The target is a bacterial methylated-DNA--[protein]-cysteine S-methyltransferase.

Target sequence: MKKYPPFYQKAWKACMTIPPGQTRSYKWLAARAGNPKAARAAAIAMKNNPFAPLVPCHRVIRSDGSLGGYSGPGGIKRKMRLLRKESQRKKSNQ

Starting nanobody, numbered sequentially along the chain: QVQLVESGGGLVQAGGSLRLSCAASGSVFSDAIMGWYRQAPGKQRELVAAILGETLTLYADSVKGRFTLSRDNAKNTVYLQMNSLKPEDTAVYYCNVDQDGDYWGQGTQVTVSS

Predicted starting complex, target first:
């Protein structure tokens, strides 16, 4: 029995495909979840993500390059720190 | 061992503009997060804007569209262009560098009169 709306499940599954060190927009996420006009709903799905960090919602940002929101521990600044950490890990992974 | 020198604060009428500068010196990392916080009397210090690298930015909702953060990595300097200032923007503005810990400037007063 499903606990969550199908759109949220699709958005979370799409979010899991974003590699560490990369970002995608909420618009991209909504399109991958099956409703390209639903970027605000995708943002709400990321805000309500019960599976962080397994579903890496910190990798989803606004189309203009700004971070948008982040409900995880440490707030929006934590999102920026996580993205920095993933960039460093990618560089040192040699 | 990062030292921060802030400038550009002052008194301005509502609707006016100011440009804050923060030059960072010492061992500043290329991936340091740089930005600005502010604290009004009786309120908690709040994040205004921050930048990671050249383009990944964050703005508080209350300043989005009015404030622009930019960074000159060659000089380790960030600038906060503040347009359409309102009395509620009145605060002490602190430069912040976040890398191997948080480093703070001494603060610069911005006062917006009605």
């Amino acid at each position: 029995m499903k606990k969550y709306p199908p759109f949220y499940q699709k958005a979370w599954k799409a979010c899991m495909t974003i590699p560490p060190g990369q970002t995608r927009s909420y618009k991209w996420l909504a399109a991958r979840a099956g409703n390209p006009k639903a970027a605000r709903a995708a943002a709400i799905a990321m805000k309500n993500n019960p599976f962080a960090p397994l579903v890496p919602c910190h990798r989803v940002i606004r189309s203009d390059g700004s971070l948008g929101g982040y409900s995880g521990p440490g707030g929006i600044k934590r999102k920026m720190r996580l993205l920095r950490k993933e960039s460093q890990r990618k560089k040192s992974n040699q | 061992q990062v030292q921060l020198v802030e400038s550009g604060g002052g008194l301005v009428q509502a609707g006016g503009s100011l440009r804050l500068s923060c030059a960072a010196s010492g061992s500043v990392f290329s991936d340091a997060i740089m930005g600005w916080y502010r604290q009004a009397p009786g309120k908690q210090r709040e994040l205004v804007a921050a930048i990671l690298g050249e383009t990944l930015t964050l703005y508080a909702d209350s300043v989005k569209g009015r404030f622009t953060l930019s960074r000159d990595n060659a000089k380790n300097t960030v600038y906060l262009q503040m347009n359409s200032l309102k009395p509620e923007d009145t605060a002490v503005y602190y430069c912040n560098v976040d890398q191997d810990g948080d480093y703070w400037g001494q603060g610069t007063q911005v006062t917006v009169s009605s």

Every structure and outcome described here comes from a model's prediction, and none from an experiment.

The first step makes the changes I33D in CDR1 and N96Q in CDR3, and predicted binding of the target deteriorates. Neither the starting nanobody nor this variant can be placed reliably on the target, so there are no contacts to explain the drop. The starting sequence remains the best design so far.

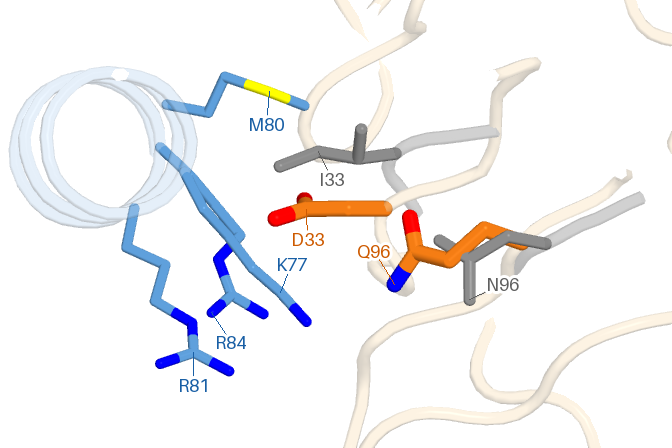
I33D and N96Q are shown with target Lys77, Met80, Arg81 and Arg84, with old side chains gray, new ones orange and target residues blue. The close-ups each come from a single predicted structure, whose polar contacts are dashed; some don't hold up in repeat predictions, and the text doesn't count them.

The T57H and L58W changes, both in CDR2, are predicted to boost affinity. A credible binding pose now emerges. His57 lies against the target's Gly65 and Ser66 and forms backbone-to-backbone hydrogen bonds with its Gly65 and Leu67, while Trp58 rests on Ile76 in a target helix. Backbone pairing beside a large hydrophobic contact plausibly anchors CDR2, although the credit cannot be divided between the changes. Both are carried forward.

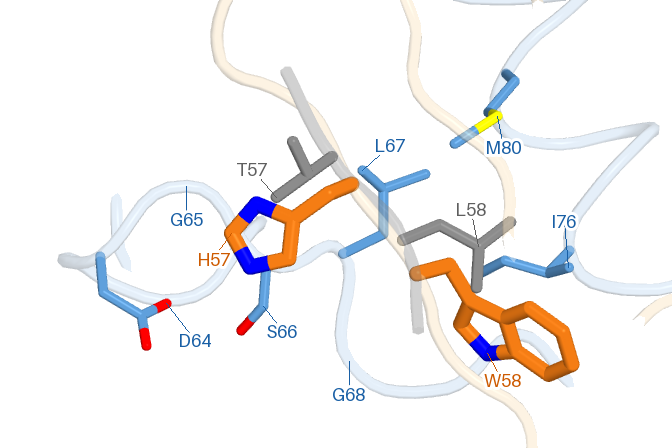
T57H and L58W are shown with the target's Asp64 to Gly68 loop, Ile76 and Met80.

For T55R in CDR2 with D98E in CDR3, the predicted outcome is a gain of affinity. Thr55 only grazed the target's Gly65, and the longer Arg55 brushes more of that loop, including Ser63 and Asp64. Glu98 keeps Asp98's salt bridges to target Lys77 and Arg81 but lets go of Arg84, which now engages the binder's Asp31 and Gln99. The binder's Leu52 also reaches target Leu83, while its Asp102 loses a bridge to Arg81. The target's positive charges may be better shared among partners this way. Both changes are kept.

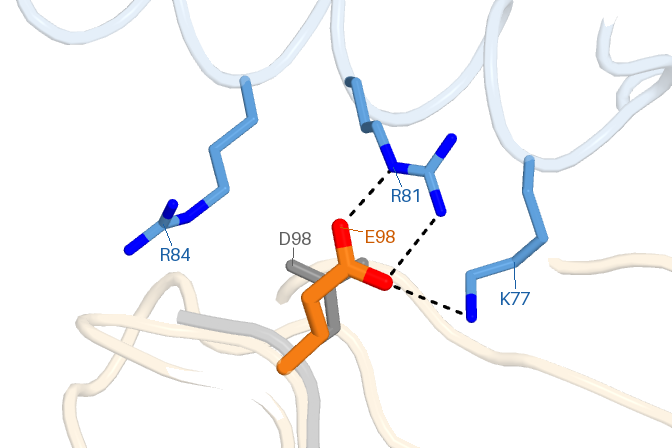
D98E is shown with target Lys77, Arg81 and Arg84.

With R55D and H57I, the binder is predicted to underperform the best design so far. Asp55 leaves the target loop for a salt bridge with target Arg84. Ile57 loses the backbone bonds that His57 made to that loop and only skims target Met80. The new bridge apparently cannot make up for the lost anchor, and neither change is kept.

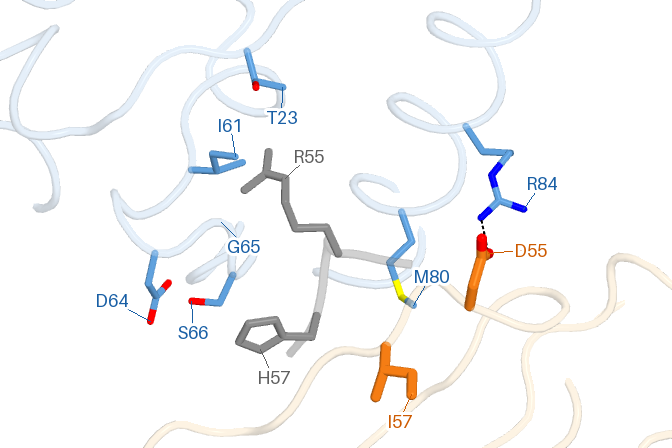
R55D and H57I are shown with target Asp64, Gly65, Ser66, Met80 and Arg84.

After I33K in CDR1 and L52K in CDR2, predicted binding deteriorates sharply. Ile33 lay against the target's Lys77, Met80, Arg81 and Arg84, and Leu52 against its Met80, Leu83 and Arg84. The variant has no dependable pose. Lysines here would probably bring charge into a greasy patch already bordered by positive residues, so the design stays as it was.

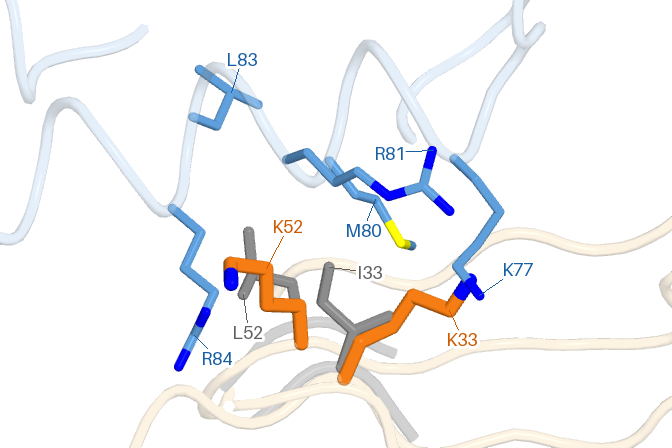
I33K and L52K are laid onto the earlier pose beside target Lys77, Met80, Arg81, Leu83 and Arg84.

The L56A change in CDR2, together with the reversion E98D, is predicted to compromise affinity. Ala56 still touches target Leu67, though with less hydrophobic surface than leucine offers. Asp98 takes target Arg84 back, the binder's Asp31 loses its hold on that arginine, and its Leu52 parts from target Leu83. New contacts elsewhere, including a hydrogen bond from Arg55 to target Ser87, do not compensate. Either change could be responsible, and both are dropped.

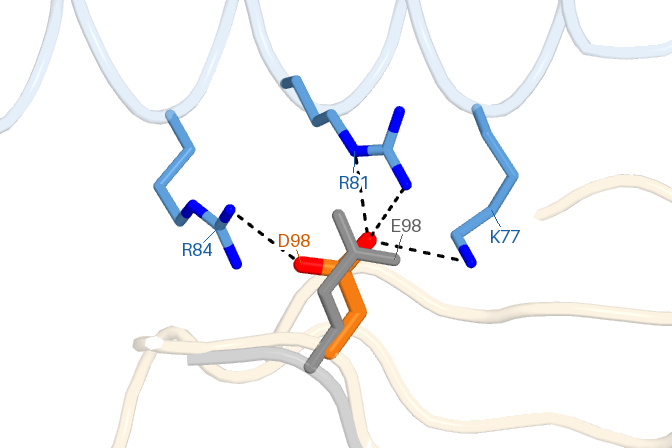
E98D is shown with target Lys77, Arg81 and Arg84.

For A50M and L52F in CDR2, the predicted outcome is a gain of affinity. Ala50 reached only the target's Met80, whereas Met50 spreads over Ile76, Lys77 and Met80. Phe52 retains contact with target Met80 and Arg84 and trades Leu83 for Ser87. The binder's Leu56 now covers target Met80 and Leu83, and Arg55 hydrogen-bonds to the backbone of target Ser63, although the binder's Ile33 and Leu47 move off Lys77. The larger side chains seem to fill the space along the helix more completely. This becomes the best design so far.

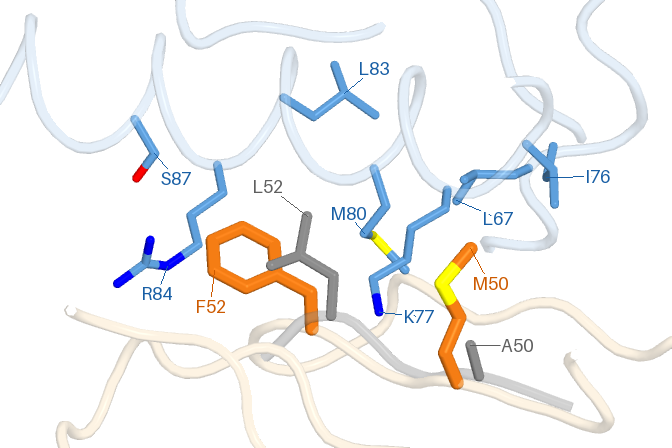
A50M and L52F are shown with target Ile76, Lys77, Met80, Leu83, Arg84 and Ser87.

With F29Y and I33R in CDR1, the binder is predicted to fall far below the best design so far, and it has no reliable placement. Phe29 only grazed target Arg84, while Ile33 sat against target Met80, Arg81 and Arg84. An arginine facing these arginines is the likelier culprit, though the pairing leaves that unproven. Both changes are discarded.

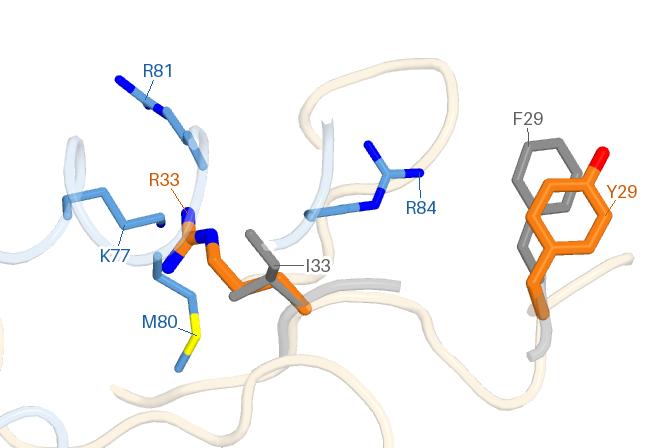
F29Y and I33R are laid onto the earlier pose beside target Lys77, Met80, Arg81 and Arg84.

After the reversions H57T and W58L, predicted binding deteriorates greatly, and the pose becomes uncertain again. His57 had been paired with the target loop, and Trp58 had been touching target Leu67 and Ile76 while hydrogen-bonding to the backbone of Gly68. The improvements made since their introduction appear to depend on this pair, which stays in place.

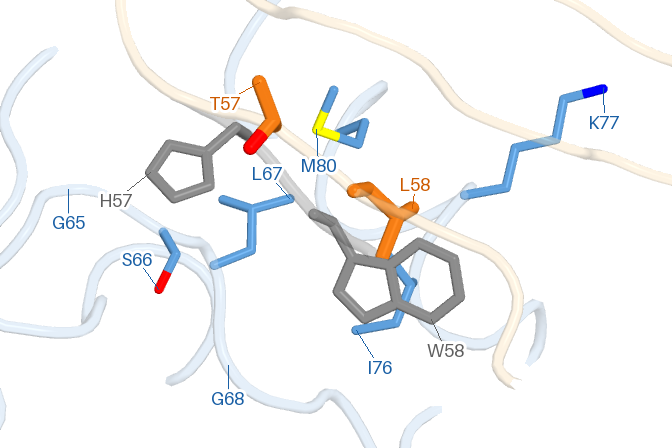
H57T and W58L are shown with the target's Gly65 to Gly68 loop, Ile76 and Met80.

The N96K and D102S changes in CDR3 are predicted to compromise affinity. Asn96 hydrogen-bonded to target Lys77, whereas Lys96 puts a positive charge near target Arg81. Lys77 also loses its contacts with the binder's Tyr37, Met50 and Glu98, though it gains one with Leu47. Ser102 gives up only a faint contact with target Arg81, so repulsion and the disturbance around Lys77 are the more plausible causes. Neither change is retained.

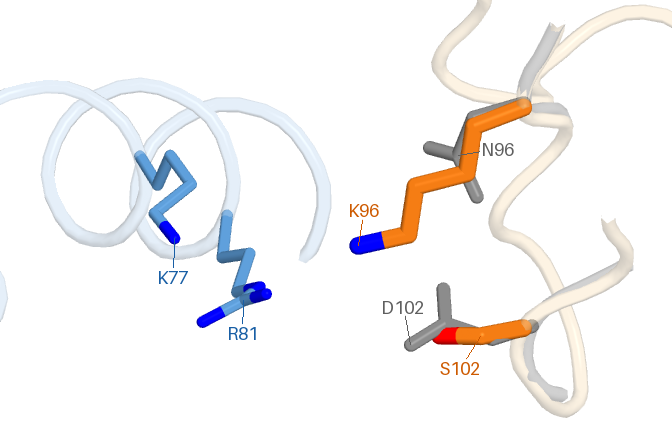
N96K and D102S are shown with target Lys77 and Arg81.

For I33L with L56A, the predicted outcome is a large loss of affinity, with no trustworthy pose. Ile33 and Leu56 both touched target Met80, and Leu56 also spanned the target's Leu67 and Leu83. Alanine would leave a gap there, and leucine branches differently from isoleucine. Staying hydrophobic is apparently not enough when size and shape shift, and the pair is rejected.

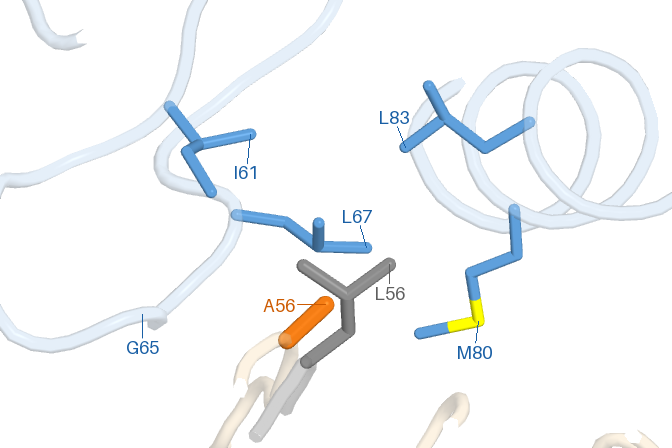
L56A is shown with target Ile61, Gly65, Leu67, Met80 and Leu83.

With F52L and H57I, the binder is predicted to do much worse than the best design so far. Leu52 still meets target Met80 and Arg84 but falls short of Ser87. Ile57 keeps the backbone bond to target Leu67 and loses the rest of histidine's grip on the loop. The binder's Leu56 shifts from target Met80 and Leu83 toward Ile61, and Arg55 releases target Ser63. CDR2 seems to loosen as a unit, and the changes are set aside.

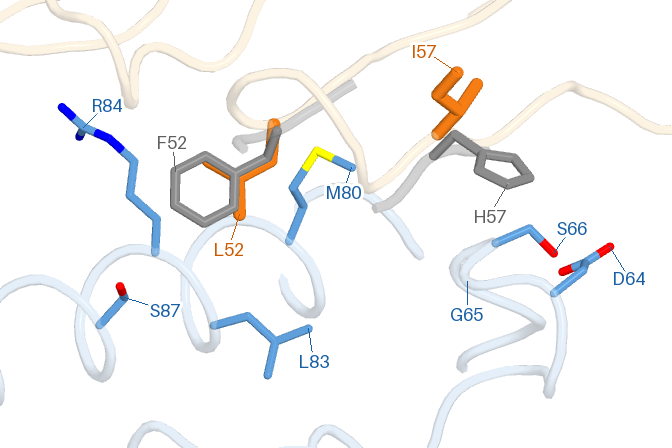
F52L and H57I are shown with target Asp64, Gly65, Ser66, Met80, Leu83, Arg84 and Ser87.

After D31F in CDR1 and M50D in CDR2, predicted binding deteriorates steeply, and no convincing pose remains. Phenylalanine cannot reproduce Asp31's salt bridge to target Arg84 or its hydrogen bond to Gln88. Aspartate at position 50 would press a charge against target Ile76 and Met80, which is probably costly even with Lys77 nearby. Neither change goes forward.

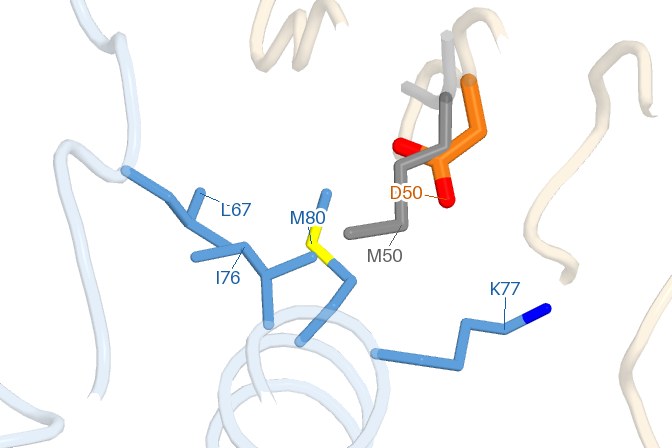
M50D is laid onto the earlier pose beside target Leu67, Ile76, Lys77 and Met80.

The E98Q and D102R changes are predicted to compromise affinity severely, and the variant cannot be positioned with confidence. Glutamine has roughly glutamate's shape but lacks the charge that bridged to target Lys77 and Arg81. Arg102 adds positive charge where Asp102 brushed that same Arg81. Together they likely spoil CDR3's match to this basic surface, so both acidic residues stay.

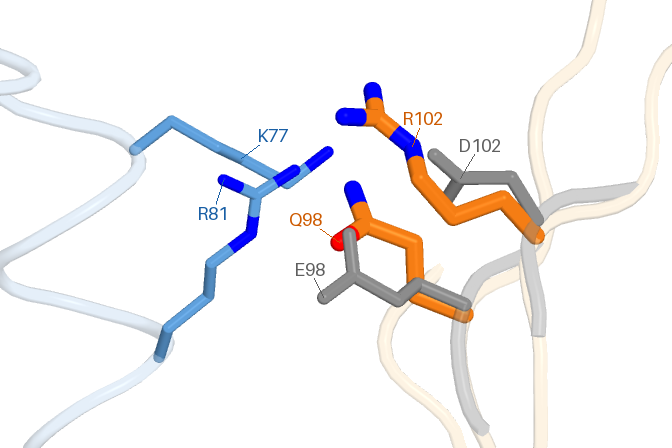
E98Q and D102R are laid onto the earlier pose beside target Lys77 and Arg81.

For F52I with R55M, the predicted outcome is a large loss of affinity, again without a dependable pose. Isoleucine lacks the broad ring that Phe52 laid against target Met80, Arg84 and Ser87, and methionine lacks arginine's hydrogen-bond donors for the backbone of target Ser63. Either loss might unsettle CDR2, and neither change is adopted.

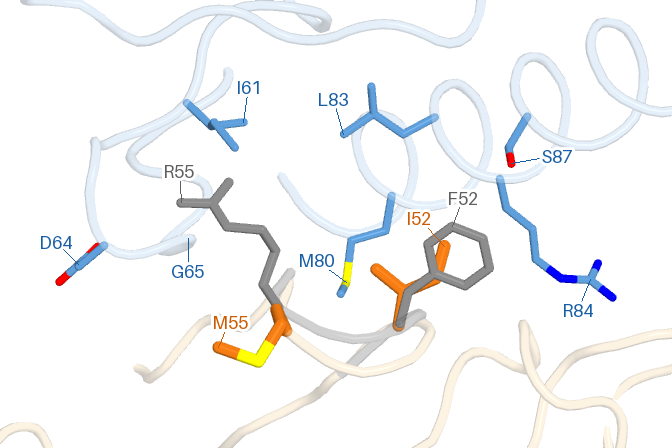
F52I and R55M are shown with target Asp64, Gly65, Met80, Leu83, Arg84 and Ser87.

With F52N and L56D, the binder is predicted to trail the best design so far by a wide margin, and its placement is unresolved. Phe52 and Leu56 together covered the target's Leu67, Met80 and Leu83. Smaller polar side chains would have to shed water against this patch with little in return, which probably explains the drop. The hydrophobic pair stays.

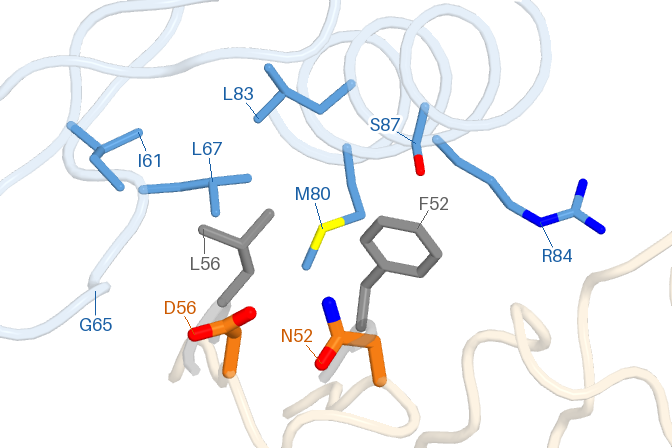
F52N and L56D are laid onto the earlier pose beside target Leu67, Met80, Leu83, Arg84 and Ser87.

After D31V and H57D, predicted binding deteriorates greatly. Val31 keeps a backbone-mediated hydrogen bond with target Arg84 and touches Gln88, but the salt bridge to Arg84 passes to the binder's Glu98. Asp57 holds the target loop only through Leu67, perhaps repelled by the target's Asp64. The binder's Phe52, Arg55 and Trp58 each lose a contact as well, suggesting that CDR2 slips. Both changes are dropped.

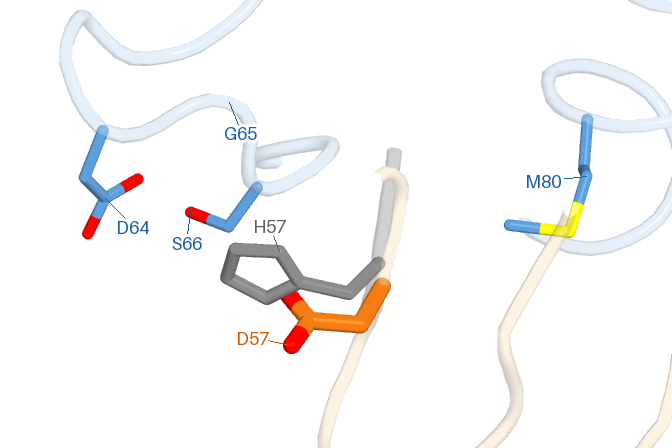
H57D is shown with target Asp64, Gly65, Ser66 and Met80.

The H57Q and W58V changes are predicted to compromise affinity heavily, leaving no reliable pose. Glutamine is polar but lacks the flat ring that His57 set against the target loop. Valine is much smaller than Trp58, which spanned target Leu67 and Ile76, and its side chain cannot hydrogen-bond to target Gly68. This fits the earlier result with threonine and leucine, and the two rings are retained.

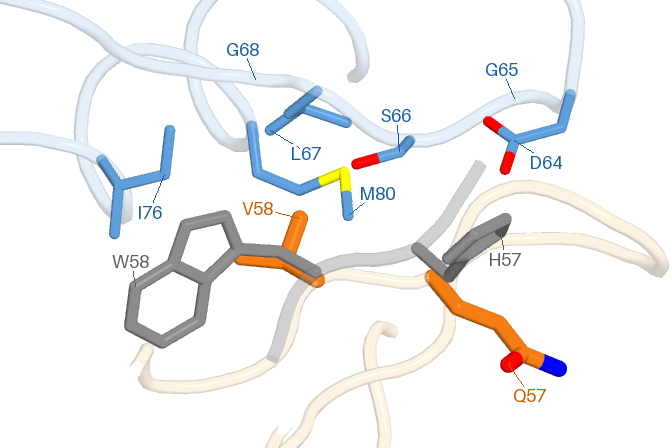
H57Q and W58V are laid onto the earlier pose beside the target's Asp64 to Gly68 loop, Ile76 and Met80.

For D100R and D102N in CDR3, the predicted outcome is essentially no change in affinity. Asp100 had no stable contact, and Arg100 only skims target Arg84. Asn102 drops a faint contact with target Arg81, and the binder's Asp31 loses its salt bridge to Arg84 at no evident net cost. Positions 100 and 102 look peripheral, which hints that losing Glu98's charge mattered more in the earlier E98Q and D102R step. With nothing gained, these changes are not kept.

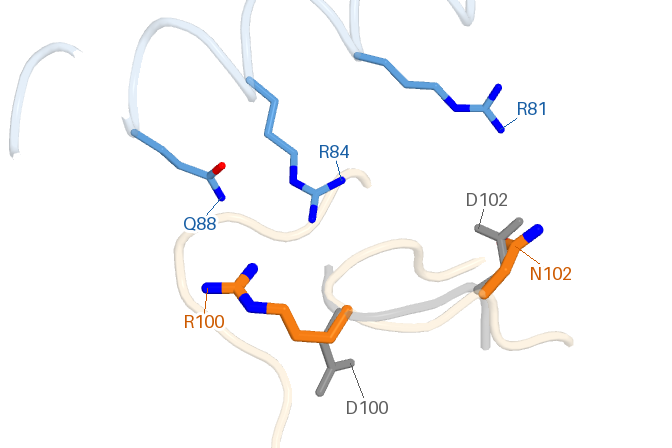
D100R and D102N are shown with target Arg81, Arg84 and Gln88.

The best design overall carries A50M, L52F, T55R, T57H, L58W and D98E. It is predicted to bind far better than the starting nanobody, although confidence in its modelled interface is only moderate.

Final sequence: QVQLVESGGGLVQAGGSLRLSCAASGSVFSDAIMGWYRQAPGKQRELVAMIFGERLHWYADSVKGRFTLSRDNAKNTVYLQMNSLKPEDTAVYYCNVEQDGDYWGQGTQVTVSS

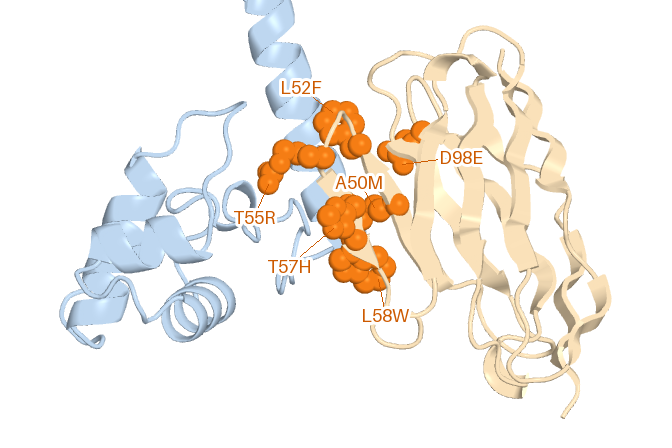
The whole final complex is shown with the target pale blue, the binder pale orange and side chains that differ from the start as orange spheres.

The predictions favor a binder that grips the target's Ser63 to Gly68 loop while covering the hydrophobic patch formed by its Leu67, Ile76, Met80 and Leu83. At the loop, they favor histidine at binder position 57 with its backbone paired to the target's, tryptophan at 58, and arginine at 55 reaching the target backbone. Over the patch, they favor well-fitted hydrophobic side chains: the binder's Ile33, Met50, Phe52 and Leu56, all meeting target Met80.

The target's Lys77, Arg81 and Arg84 call for acidic or polar partners. The binder's Glu98 bridges to the first two, Tyr37 and Asn96 hydrogen-bond to Lys77, and Asp31 and Gln99 engage Arg84, though Asp31's salt bridge itself may be dispensable. Because changes always came in pairs, each single-position preference is an inference. Taken together, the predictions argue against positive charge at binder positions 33, 52 and 96, small or polar residues over the hydrophobic patch, neutralizing Glu98, and giving up the rings at 57 and 58.